# Mutational analysis of a nanobody designed against lipoate–protein ligase

Target, lipoate–protein ligase from *Desulfurococcus*: MRFVKTVRGEKTVEIEVEVSDCRIKRVVFSGDFFAYPDDVVEKLEEALKDCGSDECVGEAFKEARKALLIGVEWDVLENEVRNALKTLCSSSPAED

Starting nanobody, numbered sequentially along the chain: QVQLVETGGGLVQPGGSLRLSCTASGYTIKNHTMNWVRQAPGKGLEWLSGISDNRGETYYVDSVKGRFTISRDNAKNTLYLQMNSLQPDDTAVYFCARFRKYGSGRGGKSYWGQGTQVTVSS

Computed backbone of the complex, before any changes:
């Protein structure tokens, strides 16, 4: 299942999250923002793969938060990933 | 080859002013968002100001609004930072930079100057 969220403010950021079996399969961040070091967003996207919990998501963002981010806040990105995981996992029957 | 070179740093007393310059070669600065960033001793990078590639809109972190002014001269391919009312907390190495943008695709890399030292001391 796939979640796409557009975060609007002064800048527009799009967050795409794909979830299967209550685990993140893919996250892509795009939009009018900048980040440094140059690979920090790709490293974050890779670290989020297979996350199935808020703790896993929090750990992935911990390293990324050391980096420079312009145009959007780290808290905003993290909260949307958590929300996507919760939403998409709640839509899947866990056990019946 | 893209190169950014900062000049204009130095020693200044509290309340003083400095104007930093950043001259670019190997690309045209008006086509990119350009930024000023600083790093105080023992601290991380702090973004200060940016000027957009669209009509030259300017942006500032709250702590420098009203004191610092970013500008550019496209004919000279040069970015400026006018710094007024300088305080000891403004002591840092100042960099100009073009960051990689995450717009409609993923390409490019960031480019940084070597930095210029600004020291505010009584």
């Amino acid at each position: 299942m796939r979640f796409v969220k557009t975060v609007r403010g002064e800048k527009t950021v799009e967050i795409e999250v794909e979830v299967s079996d209550c685990r993140i399969k893919r996250v892509v961040f795009s939009g009018d923002f900048f980040a440094y070091p140059d690979d920090v967003v790709e490293k974050l996207e890779e670290a989020l793969k297979d996350c199935g919990s808020d703790e896993c998501v929090g750990e992935a963002f911990k390293e990324a938060r050391k980096a420079l981010l312009i145009g959007v806040e780290w808290d905003v990105l993290e909260n949307e990933v958590r929300n996507a995981l919760k939403t998409l996992c709640s839509s899947s029957p866990a056990e019946d | 080859q893209v190169q950014l070179v900062e000049t204009g740093g130095g020693l200044v007393q509290p309340g003083g002013s400095l104007r930093l310059s950043c001259t670019a070669s190997g690309y045209t600065i008006k086509n990119h968002t350009m930024n000023w960033v600083r790093q105080a001793p023992g601290k991380g990078l702090e973004w200060l100001s940016g000027i957009s590639d669209n009509r030259g809109e300017t942006y500032y972190v709250d702590s420098v609004k009203g004191r610092f002014t970013i500008s550019r001269d496209n004919a000279k391919n040069t970015l400026y930072l006018q710094m007024n009312s300088l305080q000891p907390d403004d002591t840092a190495v100042y960099f100009c930079a073009r960051f990689r943008k995450y717009g409609s695709g993923r390409g490019g890399k960031s480019y940084w100057g070597q930095g210029t030292q600004v020291t505010v001391s009584s």

All complexes of target and binder are modeled, and the binding outcomes drawn from them are predictions, not measurements.

## 1. Y102A

The Y102A variant is predicted to bind about as well as the starting design, which remains the working design. In the binder's CDR3, Tyr102 rests against target Phe33 and Val41 and hydrogen-bonds to Gly31, Asp38 and Glu42. Alanine instead contacts target Phe33 and Phe34 and pairs with the Phe33 backbone, while binder Gly103 and Arg106 lose polar contacts. The contacts do not explain why these losses are tolerated.

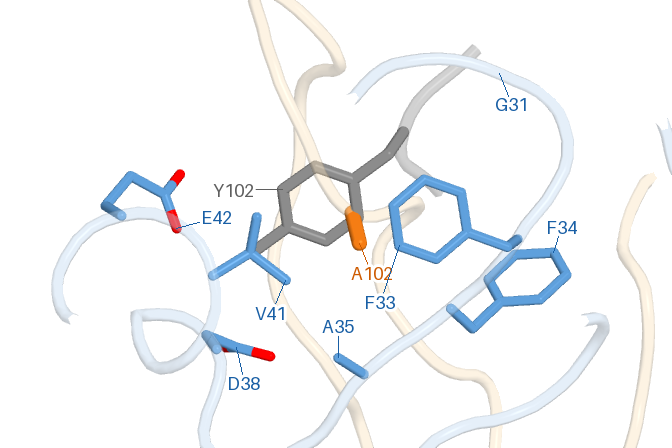
Y102A, with the old side chain gray, the new one orange and target residues, including Phe33, Val41 and Glu42, blue. Throughout, dashed lines are the polar contacts of just the one model drawn; a bond that most other predictions lack is treated as absent in the text.

## 2. S110I

Should the binder carry S110I, its predicted affinity falls sharply. CDR3 Ser110 lies against target Tyr36 and hydrogen-bonds to Asp38 through both backbone and side chain. The variant has no reliable modeled pose, but isoleucine lacks the hydroxyl and may be too bulky here.

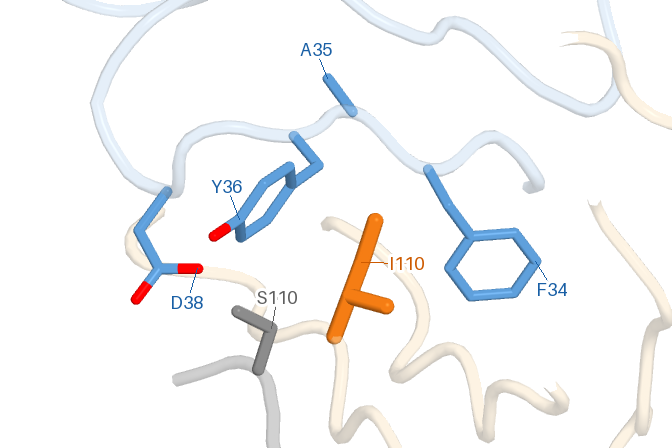
S110I beside target Tyr36 and Asp38.

## 3. T33I

The predictions suggest that T33I, when placed in the working design, is unfavorable to binding. Thr33, in CDR1, contacts target Phe34. Although isoleucine generally suits an aromatic neighbor, the variant cannot be placed with confidence; there may be little room for a larger side chain.

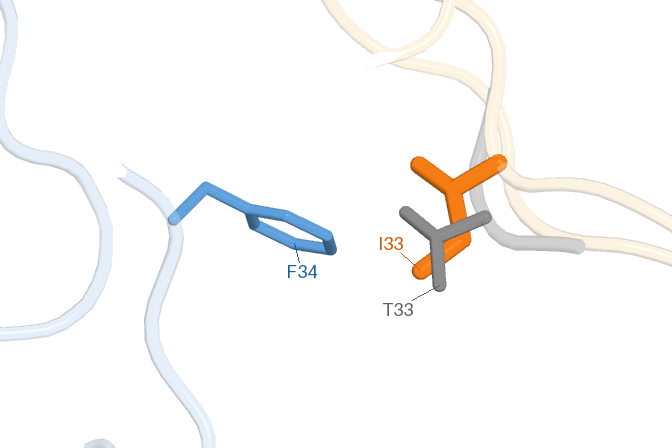
T33I next to target Phe34.

## 4. F99N and G103S

The F99N/G103S variant is expected to bind less avidly than the working design. In CDR3, Phe99 sits among target Phe34, Tyr36, Leu68 and Ile70, and Gly103 pairs with the backbone of target Gly31. Polar asparagine seems poorly suited to that hydrophobic patch, but the new pose is uncertain and neither mutation is isolated.

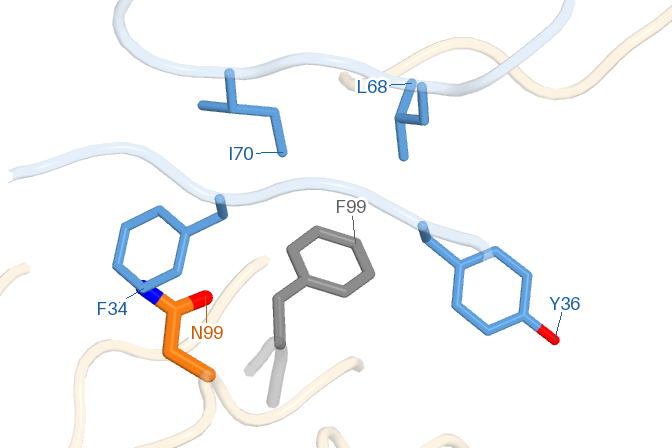
F99N, overlaid on the earlier pose, among target Phe34, Tyr36, Leu68 and Ile70.

## 5. R100K and K109R

With R100K and K109R, the binder's computed affinity rises, and both CDR3 mutations enter the working design. Like the arginine it replaces, Lys100 contacts target Asp38, hydrogen-bonds to its backbone and forms a salt bridge with Glu42. Binder position 109 only grazes Asp38 before and after. Binder Tyr102 gains packing against target Glu42, suggesting a subtly better fit that cannot be assigned to either mutation.

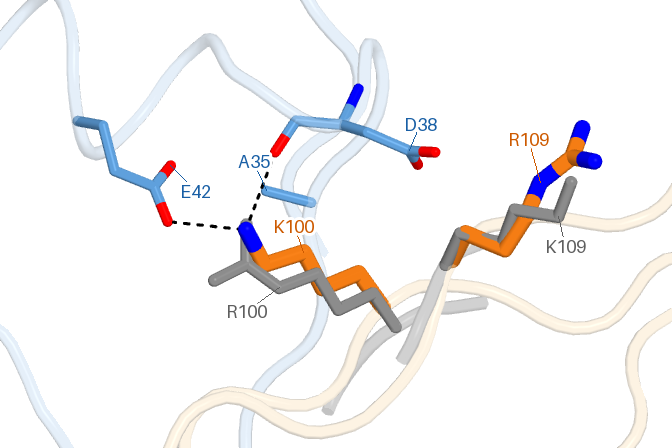
R100K and K109R with target Ala35, Asp38 and Glu42.

## 6. T33W and S110V

In the models, T33W with S110V appears strongly unfavorable to binding. Binder Thr33 normally touches target Phe34, and binder Ser110 engages target Tyr36 and Asp38; no dependable arrangement emerges for their replacements. Added bulk in CDR1 and loss of the CDR3 hydroxyl may both contribute, in line with T33I and S110I.

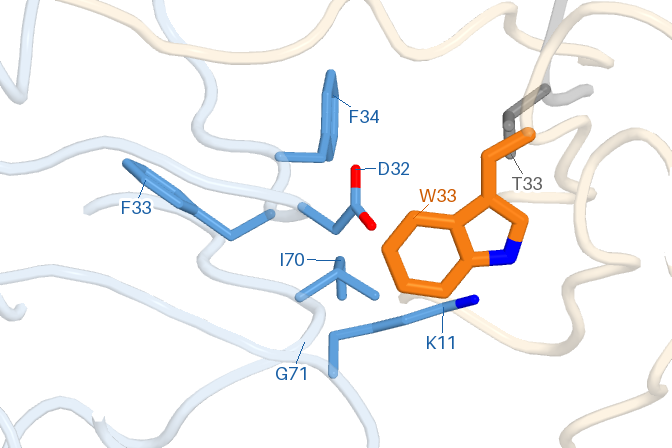
T33W near target Lys11, Asp32, Phe34 and Ile70.

## 7. K101M and R106Y

The K101M/R106Y variant is predicted to bind far less avidly than the working design. In CDR3, Lys101 lies against target Phe34, while Arg106 hydrogen-bonds to the target's Phe29 backbone and forms salt bridges with Glu42 and Glu45. The variant's placement is unresolved. Removing both positive charges plausibly weakens attraction to this acidic surface.

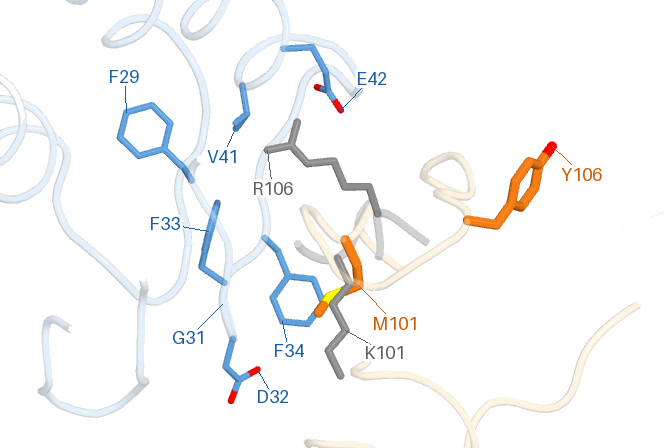
K101M and R106Y, overlaid on the earlier pose, with target Phe29, Phe34 and Glu42.

## 8. F99P and R106Q

Should the binder carry F99P and R106Q, its affinity is expected to drop steeply. Of the target's hydrophobic patch, Pro99 reaches only Phe34, and binder Gln106 keeps none of the arginine's contacts. The pose shifts: binder Asn35 and Ala97 replace Thr33 and Lys101 against Phe34, and binder Tyr102 trades a hydrogen bond with target Phe33 for one with Ala35. Lost packing and lost charge probably both matter.

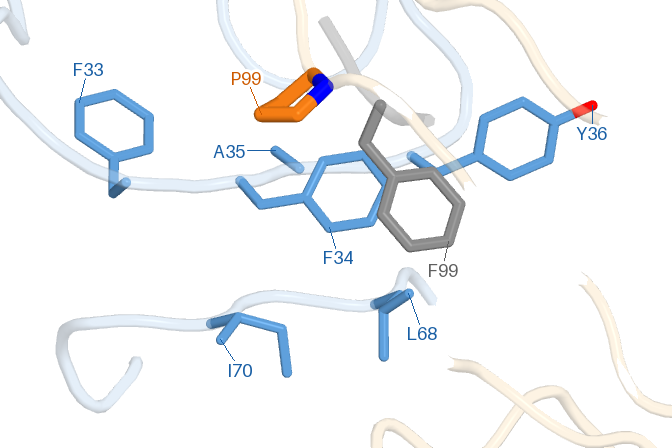
F99P facing target Phe34, Tyr36, Leu68 and Ile70.

## 9. K101H

Placed in the working design, K101H is predicted to be strongly favorable to binding, and it is carried forward. Lysine at this CDR3 position contacts only target Phe34. Histidine keeps that contact and also packs against and hydrogen-bonds to target Asp32. Its compact polar ring appears able to satisfy an aromatic and an acidic neighbor at once.

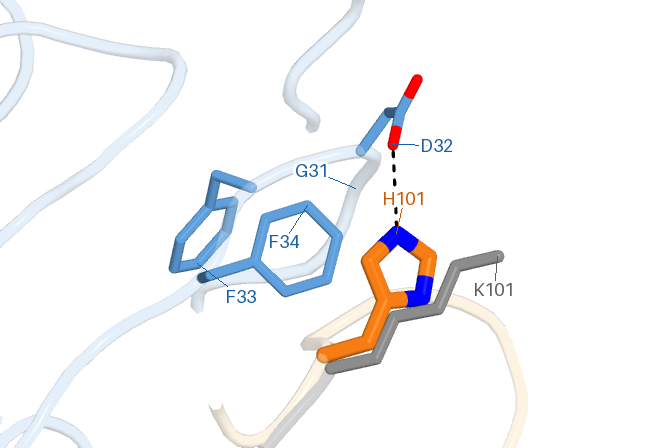
K101H with target Asp32 and Phe34.

## 10. R106N

The R106N variant is expected to bind less avidly than the working design. Binder Asn106 makes no persistent contact, giving up the salt bridges to target Glu42 and Glu45 and the hydrogen bond to Phe29. A hydrogen bond from binder Tyr59 to target Lys11 also disappears. Arginine's reach and charge seem to matter here.

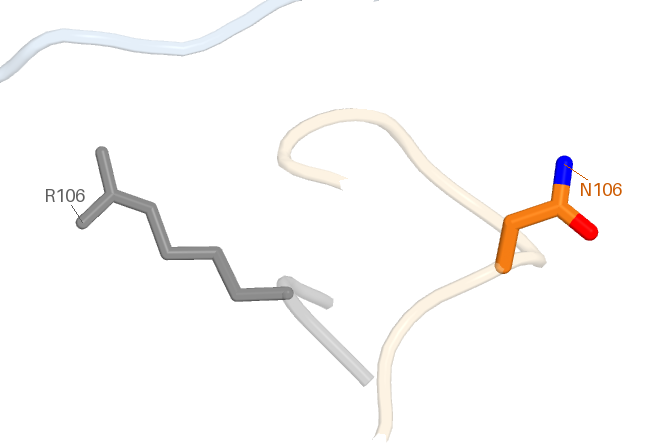
R106N, with the old binder overlaid on the new pose and no target residue near enough to draw.

## 11. H101R and R109K

With H101R and R109K, the binder's modeled affinity falls sharply. Arg101 forms a salt bridge with target Asp32 and still contacts Phe34, while binder Lys109 stays marginal. However, packing against Asp32 is lost, as is the working design's backbone hydrogen bond between binder Lys100 and target Ala35. Charge pairing apparently cannot replace histidine's fit, although R109K may contribute.

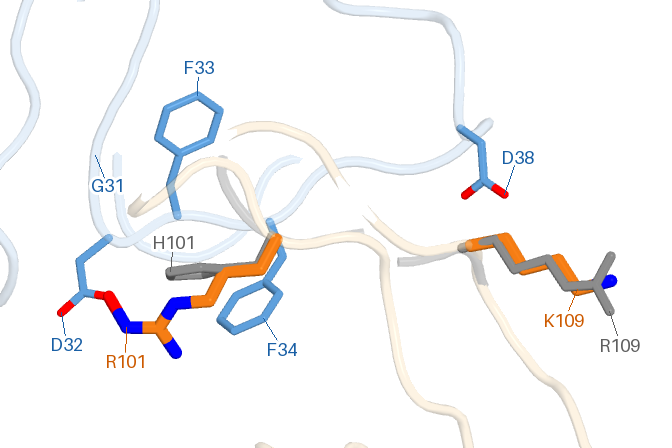
H101R and R109K near target Asp32, Phe34 and Asp38.

## 12. G103P

The predictions indicate that G103P is highly unfavorable to binding. CDR3 Gly103 makes a backbone hydrogen bond with target Gly31, which proline merely brushes. Proline lacks an amide hydrogen and restricts the loop's shape, either of which could break this pairing. A new contact between binder His101 and target Phe33 does not compensate.

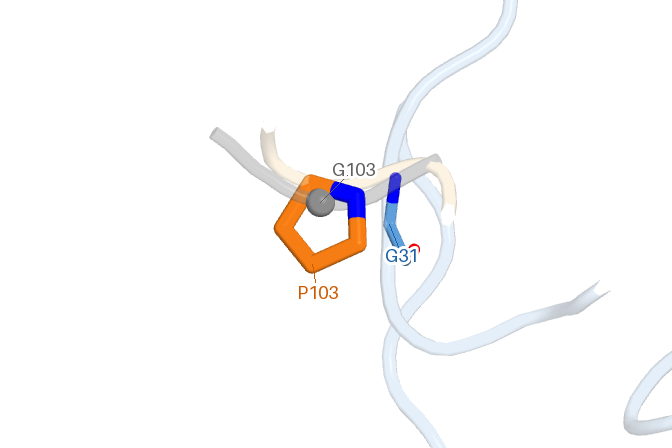
G103P beside target Gly31.

## 13. N54D and H101D

The N54D/H101D variant is predicted to bind much less avidly than the working design. Position 54, in CDR2, has no stable target contact as either residue. Binder Asp101 retains target Phe34 but loses Asp32, and binder Lys100 no longer pairs with target Ala35. Repulsion between Asp101 and Asp32 is a plausible cause, though an effect of N54D is not excluded.

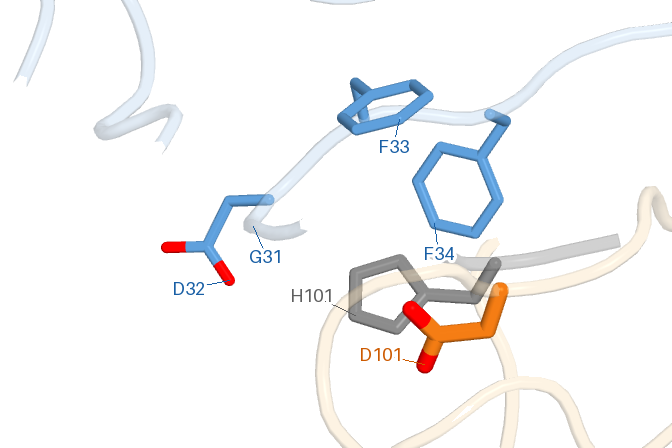
H101D near target Asp32 and Phe34.

## 14. H101L

Should the binder carry H101L, its computed affinity declines greatly. Leucine loses the interactions with target Asp32 and scarcely reaches Phe34. Binder Lys100 and Tyr102 lose backbone bonds to target Ala35 and Phe33, respectively, and framework Leu45 leaves target Leu68. This single mutation suggests that histidine also helps hold the neighboring backbone against the target.

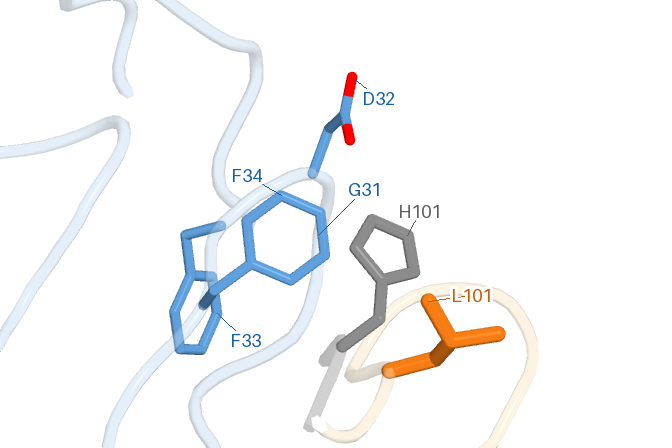
H101L alongside target Asp32, Phe33 and Phe34.

## 15. Y59D and S110I

Together, Y59D and S110I appear very unfavorable to predicted binding. Tyr59, in CDR2, contacts and hydrogen-bonds to target Lys11, whereas aspartate places a negative charge near target Glu10. Binder Ile110 touches target Tyr36 and Asp38 without serine's hydrogen bonds. Given its earlier result alone, S110I may account for the loss, with repulsion possibly adding to it.

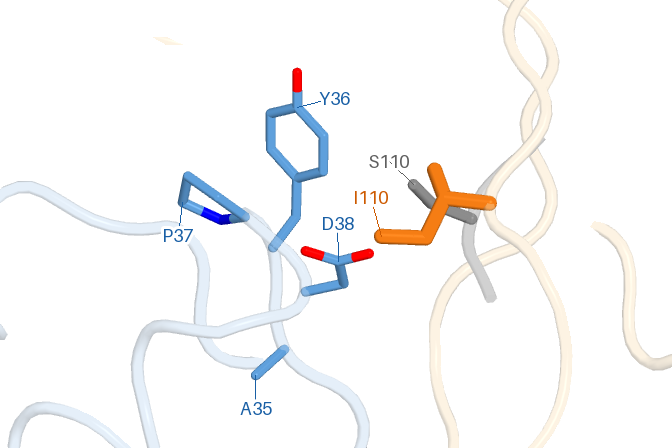
S110I with target Tyr36, Pro37 and Asp38.

## 16. F99M and R109P

The F99M/R109P variant is expected to bind less avidly than the working design. Binder Met99 keeps all of phenylalanine's partners and adds target Ala35, and binder Pro109, like arginine, only skims target Asp38. The contacts therefore do not explain the decline. Loss of the aromatic ring or a proline constraint on CDR3 could be responsible.

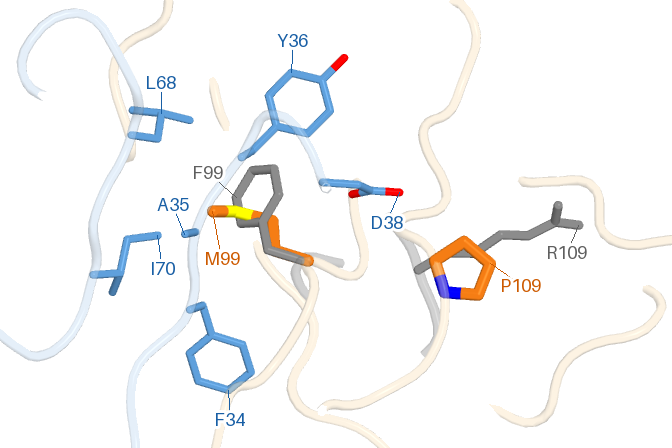
F99M and R109P with target Phe34, Tyr36, Asp38, Leu68 and Ile70.

## 17. Y59S and R109S

With Y59S and R109S, predicted affinity holds roughly steady, and the working design is unchanged. Binder Ser59 loses tyrosine's contacts with target Lys11, while binder Ser109 remains at the fringe of target Asp38. Unless their effects cancel, neither original side chain seems to contribute much.

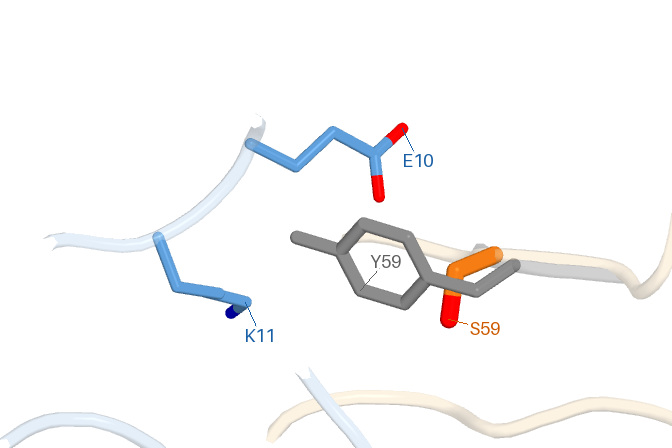
Y59S near target Glu10 and Lys11.

## 18. K100Y and S110H

The models suggest that K100Y with S110H is strongly unfavorable to binding. In the working design, both CDR3 residues hydrogen-bond to target Asp38, and Lys100 forms a salt bridge with target Glu42. No trustworthy pose is found for the variant. Two rings may crowd Asp38, and tyrosine cannot supply the salt bridge.

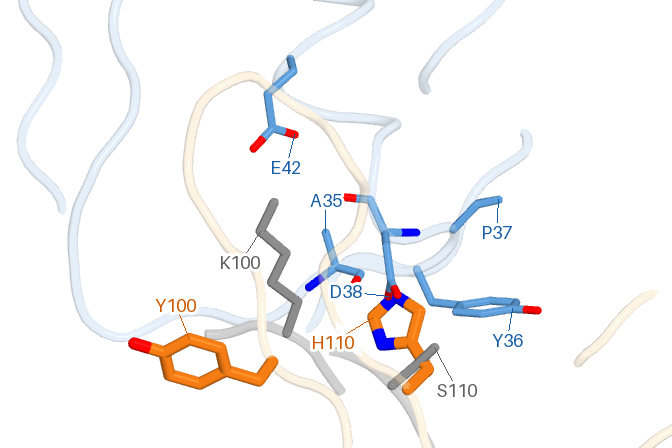
K100Y and S110H, overlaid on the earlier pose, with target Tyr36, Asp38 and Glu42.

## Final design and target preferences

The best design carries R100K, K101H and K109R. Its modeled interface is confident, and it is predicted to bind far better than the starting nanobody.

Final sequence: QVQLVETGGGLVQPGGSLRLSCTASGYTIKNHTMNWVRQAPGKGLEWLSGISDNRGETYYVDSVKGRFTISRDNAKNTLYLQMNSLQPDDTAVYFCARFKHYGSGRGGRSYWGQGTQVTVSS

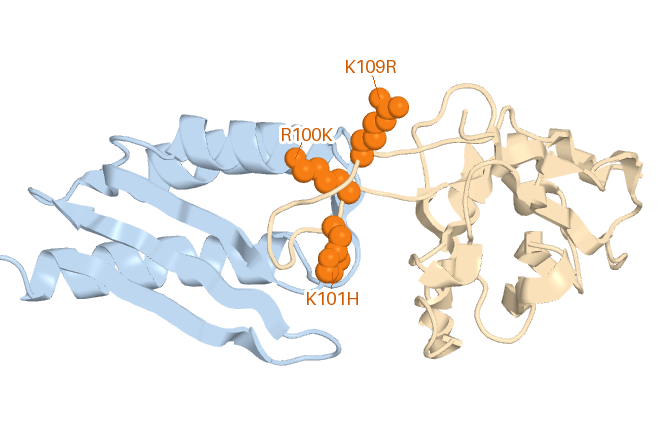
The final complex, with the target pale blue, the binder pale orange and the side chains changed by R100K, K101H and K109R as orange spheres.

The predictions favor a CDR3 whose backbone, at Lys100, Tyr102 and Gly103, pairs with target Ala35, Phe33 and Gly31. The clearest side-chain preference is histidine at binder position 101, spanning target Asp32 and Phe34. Positive residues at 100 and 106 suit target Glu42 and Glu45, and a small hydroxyl side chain at 110 suits target Asp38. Phenylalanine at 99, supported by framework Leu45, Trp47 and Trp112, covers the target's hydrophobic patch of Phe34, Tyr36, Leu68 and Ile70.

The predictions disfavor larger hydrophobic residues at binder positions 33 and 110, proline at 103, neutral replacements for Arg106 and every tested alternative to His101. Variants that remove Phe99 or the charge at 100 also fare worse, though always with a second mutation. Alanine at 102, tested only in the starting design, and paired serines at 59 and 109 are tolerated without predicted gain.